User: The target is a DUF4280 domain-containing protein from Clostridium.

Target sequence: MGVEYIVRGAVMCCSCGSCPSNIKIPISHGSYVDNVPILNKTDNTTANISTFGICILTEKPCVVSPGQWTDVQEDKLISGNPALTTNSIMFTNCGGIIRFITSGQ

Starting antibody Fv, numbered sequentially along each chain: VH: QVQLQQSGPELVKPGVSVKISCKASGYDLSTYTIYWVKQRPGQGLEWIGWIFPFDGRTKYNEKFKGKATLTADTSSSTASMQLSSLTSEDSAVYFCARDHDNSMDYWGQGTSVTVSS VL: DIVLTQSPASLAVSLGQRATISCRASESLYYYGTDYLNWYQQKPGQPPKLLIYRASNLESGIPARFSGSGSRTDFTLTINPVEADDVATYYCQQQVGLPVTFGSGTKLEIK

Predicted starting complex, target first:
Amino acid sequence: MGVEYIVRGAVMCCSCGSCPSNIKIPISHGSYVDNVPILNKTDNTTANISTFGICILTEKPCVVSPGQWTDVQEDKLISGNPALTTNSIMFTNCGGIIRFITSGQ
Amino acid sequence: QVQLQQSGPELVKPGVSVKISCKASGYDLSTYTIYWVKQRPGQGLEWIGWIFPFDGRTKYNEKFKGKATLTADTSSSTASMQLSSLTSEDSAVYFCARDHDNSMDYWGQGTSVTVSS
Amino acid sequence: DIVLTQSPASLAVSLGQRATISCRASESLYYYGTDYLNWYQQKPGQPPKLLIYRASNLESGIPARFSGSGSRTDFTLTINPVEADDVATYYCQQQVGLPVTFGSGTKLEIK
Repeated sequence: MGVEYIVRGAVMCCSCGSCPSNIKIPISHGSYVDNVPILNKTDNTTANISTFGICILTEKPCVVSPGQWTDVQEDKLISGNPALTTNSIMFTNCGGIIRFITSGQ
Repeated sequence: QVQLQQSGPELVKPGVSVKISCKASGYDLSTYTIYWVKQRPGQGLEWIGWIFPFDGRTKYNEKFKGKATLTADTSSSTASMQLSSLTSEDSAVYFCARDHDNSMDYWGQGTSVTVSS
Repeated sequence: DIVLTQSPASLAVSLGQRATISCRASESLYYYGTDYLNWYQQKPGQPPKLLIYRASNLESGIPARFSGSGSRTDFTLTINPVEADDVATYYCQQQVGLPVTFGSGTKLEIK
């Protein structure tokens, strides 16, 4: 798979989680691929990222503490902020690494 | 279309080991934790342990440490459990199940293990 | 270990009536806004089948006559109306902590 922009519903996996999760964007930034909203670097809150099942380290249900997106597309701005791509990752404040499995496209 | 297909029944003598396989299809095995569960006749369900096939991490119920060994081979989409030093108390049906969102949403059909002298 | 106590152990219900199955936990199953209690149906010779997850959410493909309620330590599975296909053993299960534990089961029969 080549590098693609991330849209609503892209599948994520967390290194500390036991199952994947879909990225959410309740309110679009106003940019779309095939009528599906594009995500950007600011989409780094619990409104965007929920749970990955059981946390392998704590052995309790996963409660994500999101960090910041890295490896974003710096030369493509969505509402003034870099777009997320299939190469983008996040180190969570709990020590997990979130990666995209699909772009949502 | 998610399916977990387990290996067939085992009739074995005490003291040997057996390996039960659980082949996943319809999804990527590497991204979901596999739970293993024991059910003896007339008794309830007992959690053995889980394995996260992405990196092979495991967690065991203390009752089964030293008895069960969980492995996964993502290239063949197969999770496996080895039971060692079998006794009559190990005679049971063993299930693999996929963890999804903190519930076991798909189960294998079960593998009967019978330990006879 | 979290002990799940189901009641009754067996239950006979007429077709078309309501069945109510109780599950009580020795510790709260509540964690960050969610109760981690699941319900399964198991028919003889078959694996368990997920009915309800996280106390009250109906699994895809399960008839709406199945419902779950309760929180913390007291949970209920309701089947209304009961149909012949519902003859099975029902288990509650917690996934809030390790070891994962199951209730002892409730056998439902049609009278």

Reply: None of these binders has been made or tested, so all structures and binding effects are predictions.

User: How does a candidate with heavy T33→R and W50→Y fare?

Reply: It ranks far lower than the start. Heavy T33 originally rests against target S18, and heavy W50 against target I56. The candidate has no reliable pose, so crowding by the long arginine is only a guess.

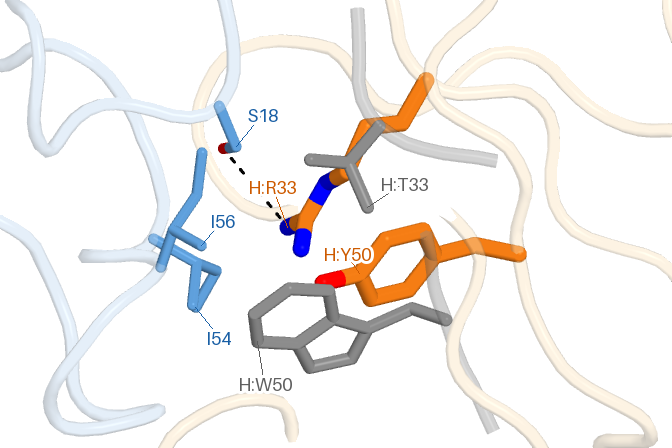
Heavy T33→R and W50→Y near target S18, I54 and I56, with old side chains gray, new ones orange and target residues blue. Here and below, any dashes link polar atoms that lie close in one sampled model; some don't hold up in repeat predictions, and the text doesn't count them.

User: What about heavy N102→F with light Y36→L?

Reply: This also ranks far lower. Heavy N102 normally meets target G53, while light Y36 lies against target P61. The new complex is too uncertain to show what becomes of either contact.

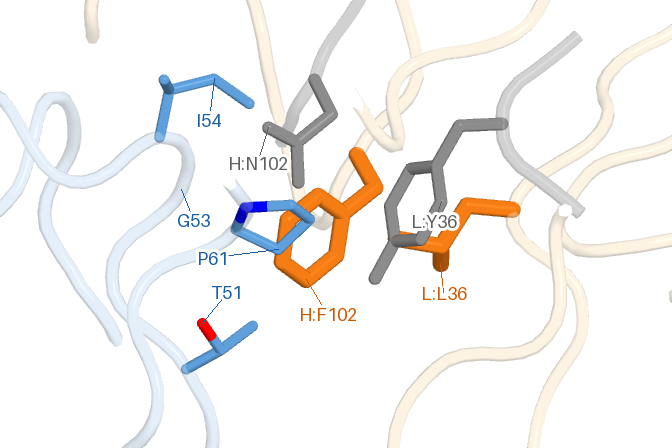
Heavy N102→F and light Y36→L, with target T51, G53, I54 and P61.

User: And heavy Y32→I with light Y32→N?

Reply: The ranking hardly moves, so the start remains the current lead. Heavy 32 grazes target P20 either way, and light N32 keeps the tyrosine's contact with target V63, suggesting neither ring is essential.

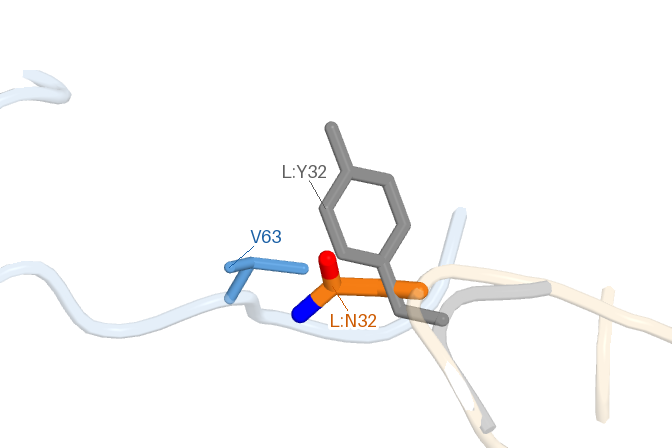
Light Y32→N beside target V63.

User: What do heavy F52→L and light G97→N do?

Reply: They rank far higher, and both enter the current lead. Heavy F52 has no stable contact, whereas leucine settles against target P20, perhaps because its smaller, branched side chain fits the proline ring better. Light N97 only skims target E59, as glycine does, and K60. The contacts point to the leucine, though the changes are not separated.

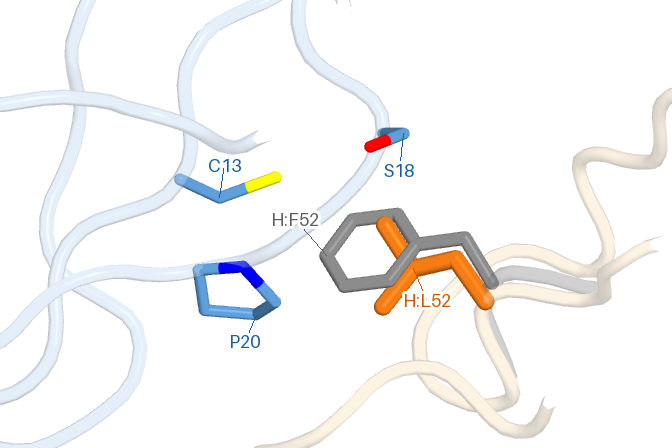
Heavy F52→L near target C13, S18 and P20, with the old binder laid onto the new pose.

User: What follows from heavy S30→I and light V96→D?

Reply: This candidate ranks higher and becomes the current lead. Heavy I30 makes a nonpolar contact with target I101, which serine scarcely reaches. Light 96 trades contact with target P61 for a backbone hydrogen bond and a salt bridge to target K60. Either change could account for the gain.

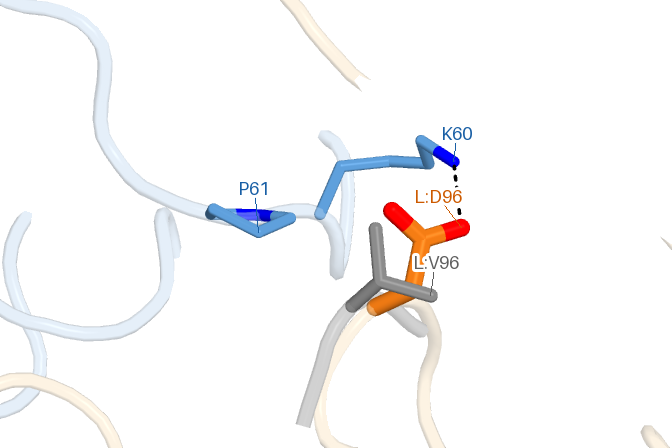
Light V96→D beside target K60 and P61.

User: How about light Y31→D and Y36→G?

Reply: The pair ranks lower. Light Y31 spans target K60, P61 and V63; aspartate forms a salt bridge to K60 and keeps P61 but loses V63. Light G36 has no side chain to reach target P61, and light Q95 leaves target I54. Light Y32 and D96 pick up target P61, apparently without making up the loss.

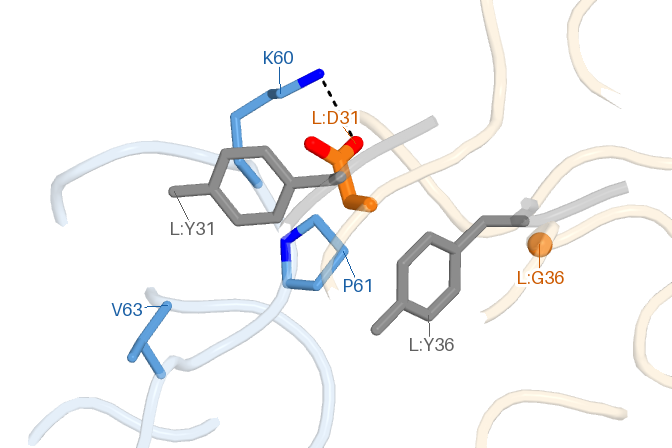
Light Y31→D and Y36→G, with target K60, P61 and V63.

User: And heavy R57→Y with light Y36→L?

Reply: It ranks far lower, with no dependable pose. In the current lead, heavy R57 hydrogen-bonds to the backbone of target C14, S15 and G17, a network tyrosine is unlikely to reproduce. Light 36 also gives up the ring that meets target P61, so either change may be responsible.

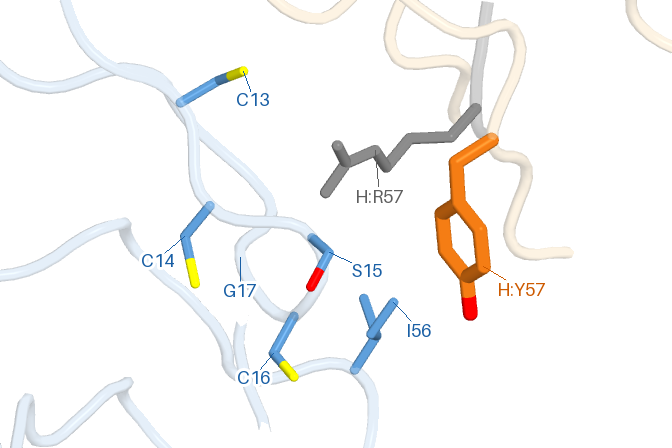
Heavy R57→Y beside target C13 through G17 and I56.

User: What happens with heavy D101→Q plus light Q95→L, D96→N and L98→E?

Reply: Together they rank higher, and all four join the current lead. Heavy Q101 sits more firmly against target T51, heavy N102 gains a hydrogen bond to target G53's backbone, and heavy R57 reaches target I56.

These gains seem to outweigh some costs. Light L95 loosens contact with target I54, and light N96 loses the salt bridge to target K60 while keeping the backbone bond. Light E98 retains leucine's contacts with target I54 and E59, including a backbone-to-backbone bond, but puts a like charge near E59.

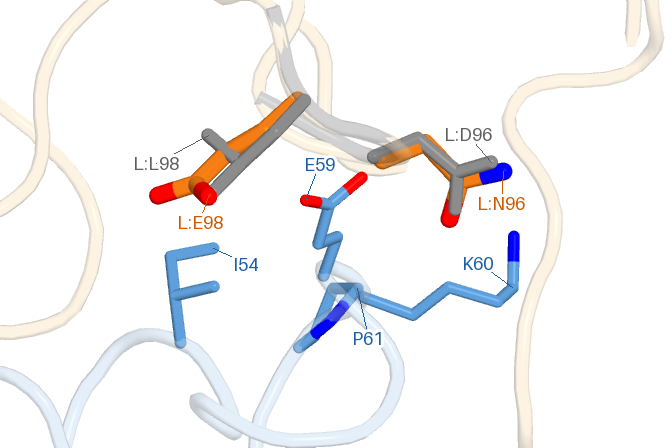
Light L98→E and D96→N, with target I54, E59, K60 and P61.

User: Where do heavy K59→H and N102→T with light Y31→I and E98→Y rank?

Reply: Far lower. Heavy H59 loses the salt bridge to target E59, heavy T102 loses the hydrogen bond to target G53, and light I31 keeps only target P61. Light Y98 exchanges its backbone bond with target E59 for a bond to target I54's backbone, and light N96's bond to target K60 disappears. No single loss can be blamed.

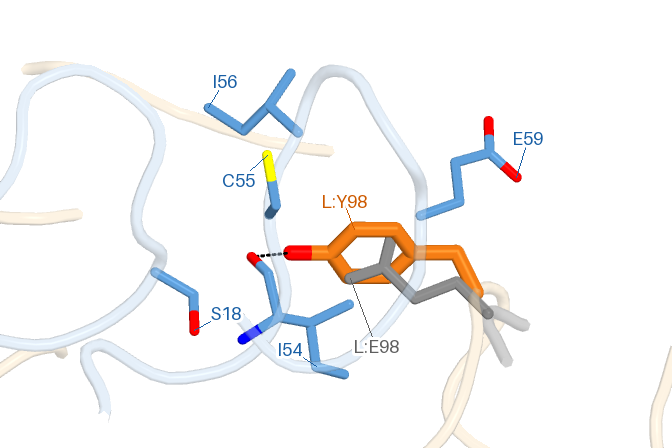
Light E98→Y near target I54, I56 and E59.

User: What about heavy I30→L and T31→Y with light Y31→S and N96→W?

Reply: This set ranks far lower too. Heavy Y31 extends from target V11 to I101 and T102, but heavy L30 lets go of I101. Light S31 merely brushes target V63, and light W96 lies against target K60 and P61 without asparagine's backbone bond. Added bulk apparently cannot replace the lost contacts.

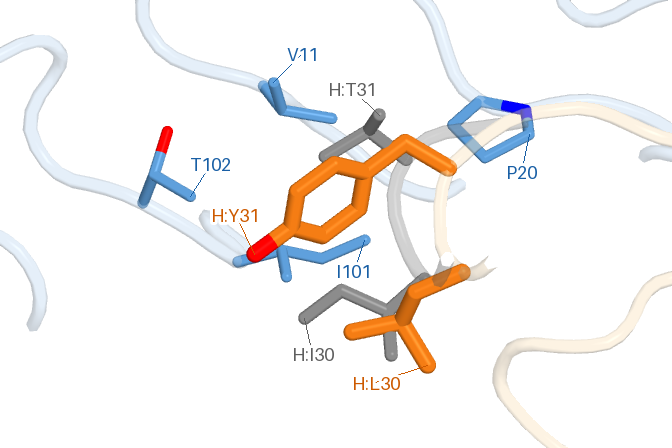
Heavy T31→Y and I30→L, with target V11, P20, I101 and T102.

User: And heavy Y32→N with light Y31→D?

Reply: The candidate ranks lower. Heavy 32 stays marginal, while light D31 forms a salt bridge to target K60 but gives up P61 and V63. Heavy Q101 also leaves target T51. The tyrosine's broad face seems more useful than a charge pair.

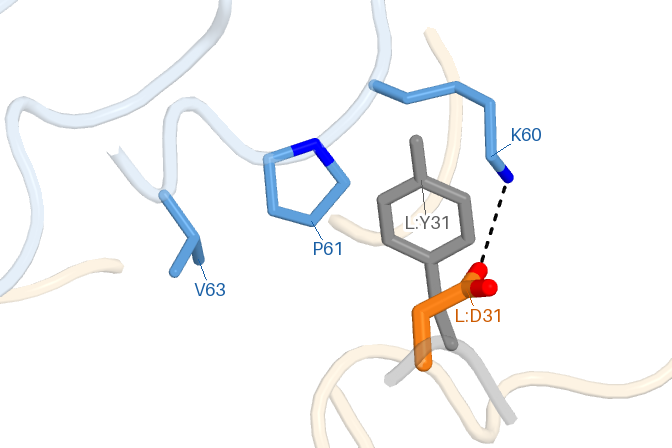
Light Y31→D beside target K60, P61 and V63.

User: How do heavy F54→L and light Y36→I fare?

Reply: They rank far lower. Heavy L54 keeps target I101 and adds C13, but light I36 hardly reaches target P61, and light N96 loses its bond to target K60. Aromatic rings stack well on proline, so losing the tyrosine is the likelier cause.

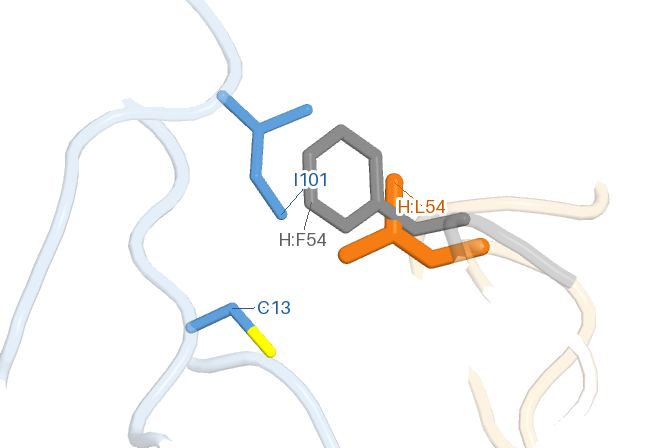
Heavy F54→L near target C13 and I101.

User: What of heavy F54→Y with light N97→G?

Reply: It ranks about level, and the current lead stays. Heavy Y54 keeps target I101 and adds C13, while light 97 remains peripheral. Restoring glycine at no evident cost supports heavy L52 as the source of the earlier gain.

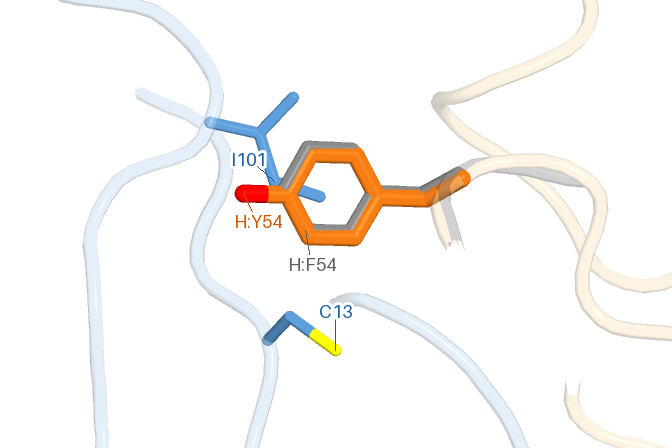
Heavy F54→Y near target C13 and I101.

User: And light Y31→K with Y32→R?

Reply: These rank far lower. Light R32 still meets target V63, and light K31 keeps target P61 and V63 but loses K60, as does light N96's backbone bond. The added positive charges may repel that target lysine.

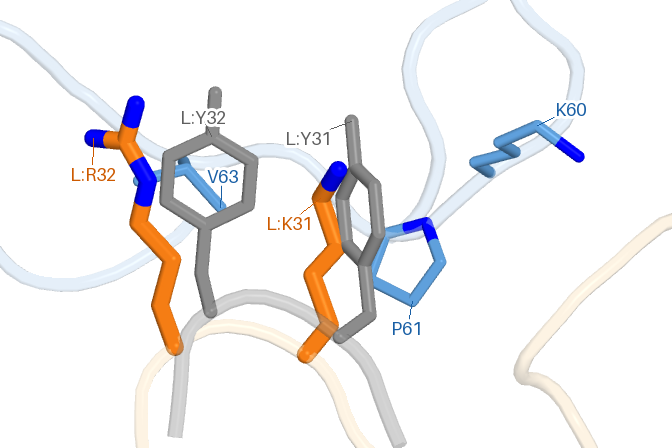
Light Y31→K and Y32→R, with target K60, P61 and V63.

User: What comes of light L95→W and N96→D?

Reply: The rank is about the same, so neither is kept. Light W95 makes fuller contact with target I54, and light D96 adds a salt bridge to its backbone bond with target K60. The contacts do not explain the lack of gain.

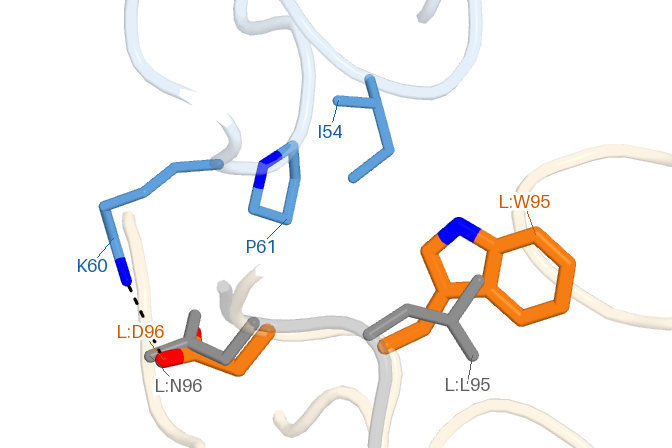
Light N96→D and L95→W, with target I54, K60 and P61.

User: How about heavy T31→I with light Y32→N, Y36→D and E98→S?

Reply: That combination ranks far lower. Heavy I31 keeps target V11 and gains I101, but heavy I30 loses I101. Light N32, D36 and S98 give up target V63, P61 and I54 respectively, suggesting that short polar side chains cover this nonpolar surface poorly.

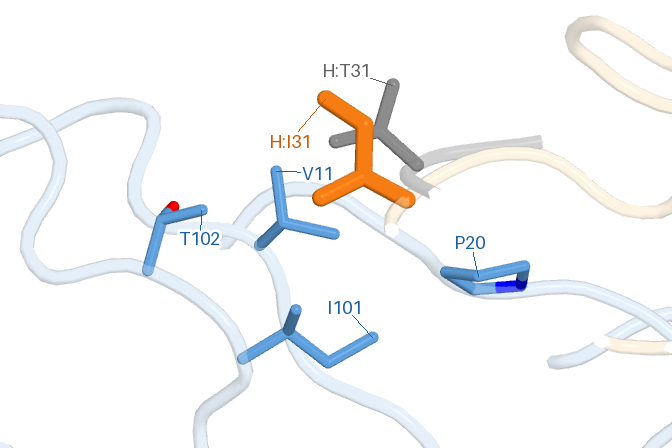
Heavy T31→I near target V11, P20, I101 and T102.

User: And heavy R57→S with light E98→R?

Reply: It ranks far lower and cannot be placed with confidence. Serine is probably too short to replace heavy R57's bonds to the backbone of target C14 and G17. Light R98 removes the like charge near target E59, but its own contacts are unknown.

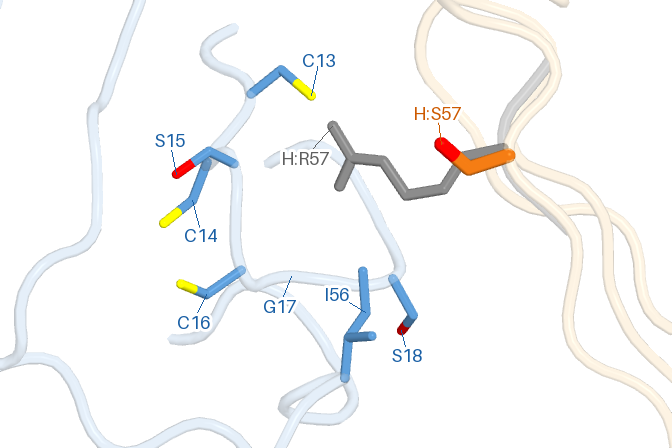
Heavy R57→S near target C13 through S18 and I56, with the candidate laid onto the earlier design's pose.

User: Which design is best overall?

Reply: The current lead, with heavy S30→I, F52→L and D101→Q and light Q95→L, V96→N, G97→N and L98→E. It ranks far higher than the start, with a confidently predicted interface.

Its sequence: VH: QVQLQQSGPELVKPGVSVKISCKASGYDLITYTIYWVKQRPGQGLEWIGWILPFDGRTKYNEKFKGKATLTADTSSSTASMQLSSLTSEDSAVYFCARDHQNSMDYWGQGTSVTVSS VL: DIVLTQSPASLAVSLGQRATISCRASESLYYYGTDYLNWYQQKPGQPPKLLIYRASNLESGIPARFSGSGSRTDFTLTINPVEADDVATYYCQQLNNEPVTFGSGTKLEIK

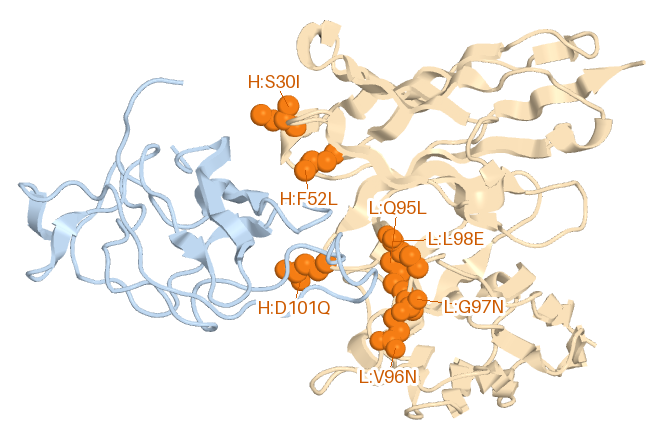
The whole final complex, with the target pale blue, the binder pale orange and side chains that differ from the start as orange spheres.

User: What does this target want from a binder?

Reply: The predictions favor tyrosines at light 31 and 36 around target P61, and nonpolar side chains at heavy 52 against target P20 and heavy 30 and 54 against target I101. Heavy W50 covers target S18 and I56.

The favored polar contacts mostly address the target's backbone: heavy R57 to C14 and G17, heavy T33 to S18, heavy N102 to G53 and light 98 to E59. Heavy K59 pairs with target E59, heavy Q101 meets target T51, and either asparagine or aspartate at light 96 keeps a backbone bond with target K60.

Heavy 32 and light 95 and 97 look tolerant. The predictions argue against shrinking light Y31 or Y36, replacing heavy R57, or putting positive charge near target K60, though each lesson is inferred from changes made in combination.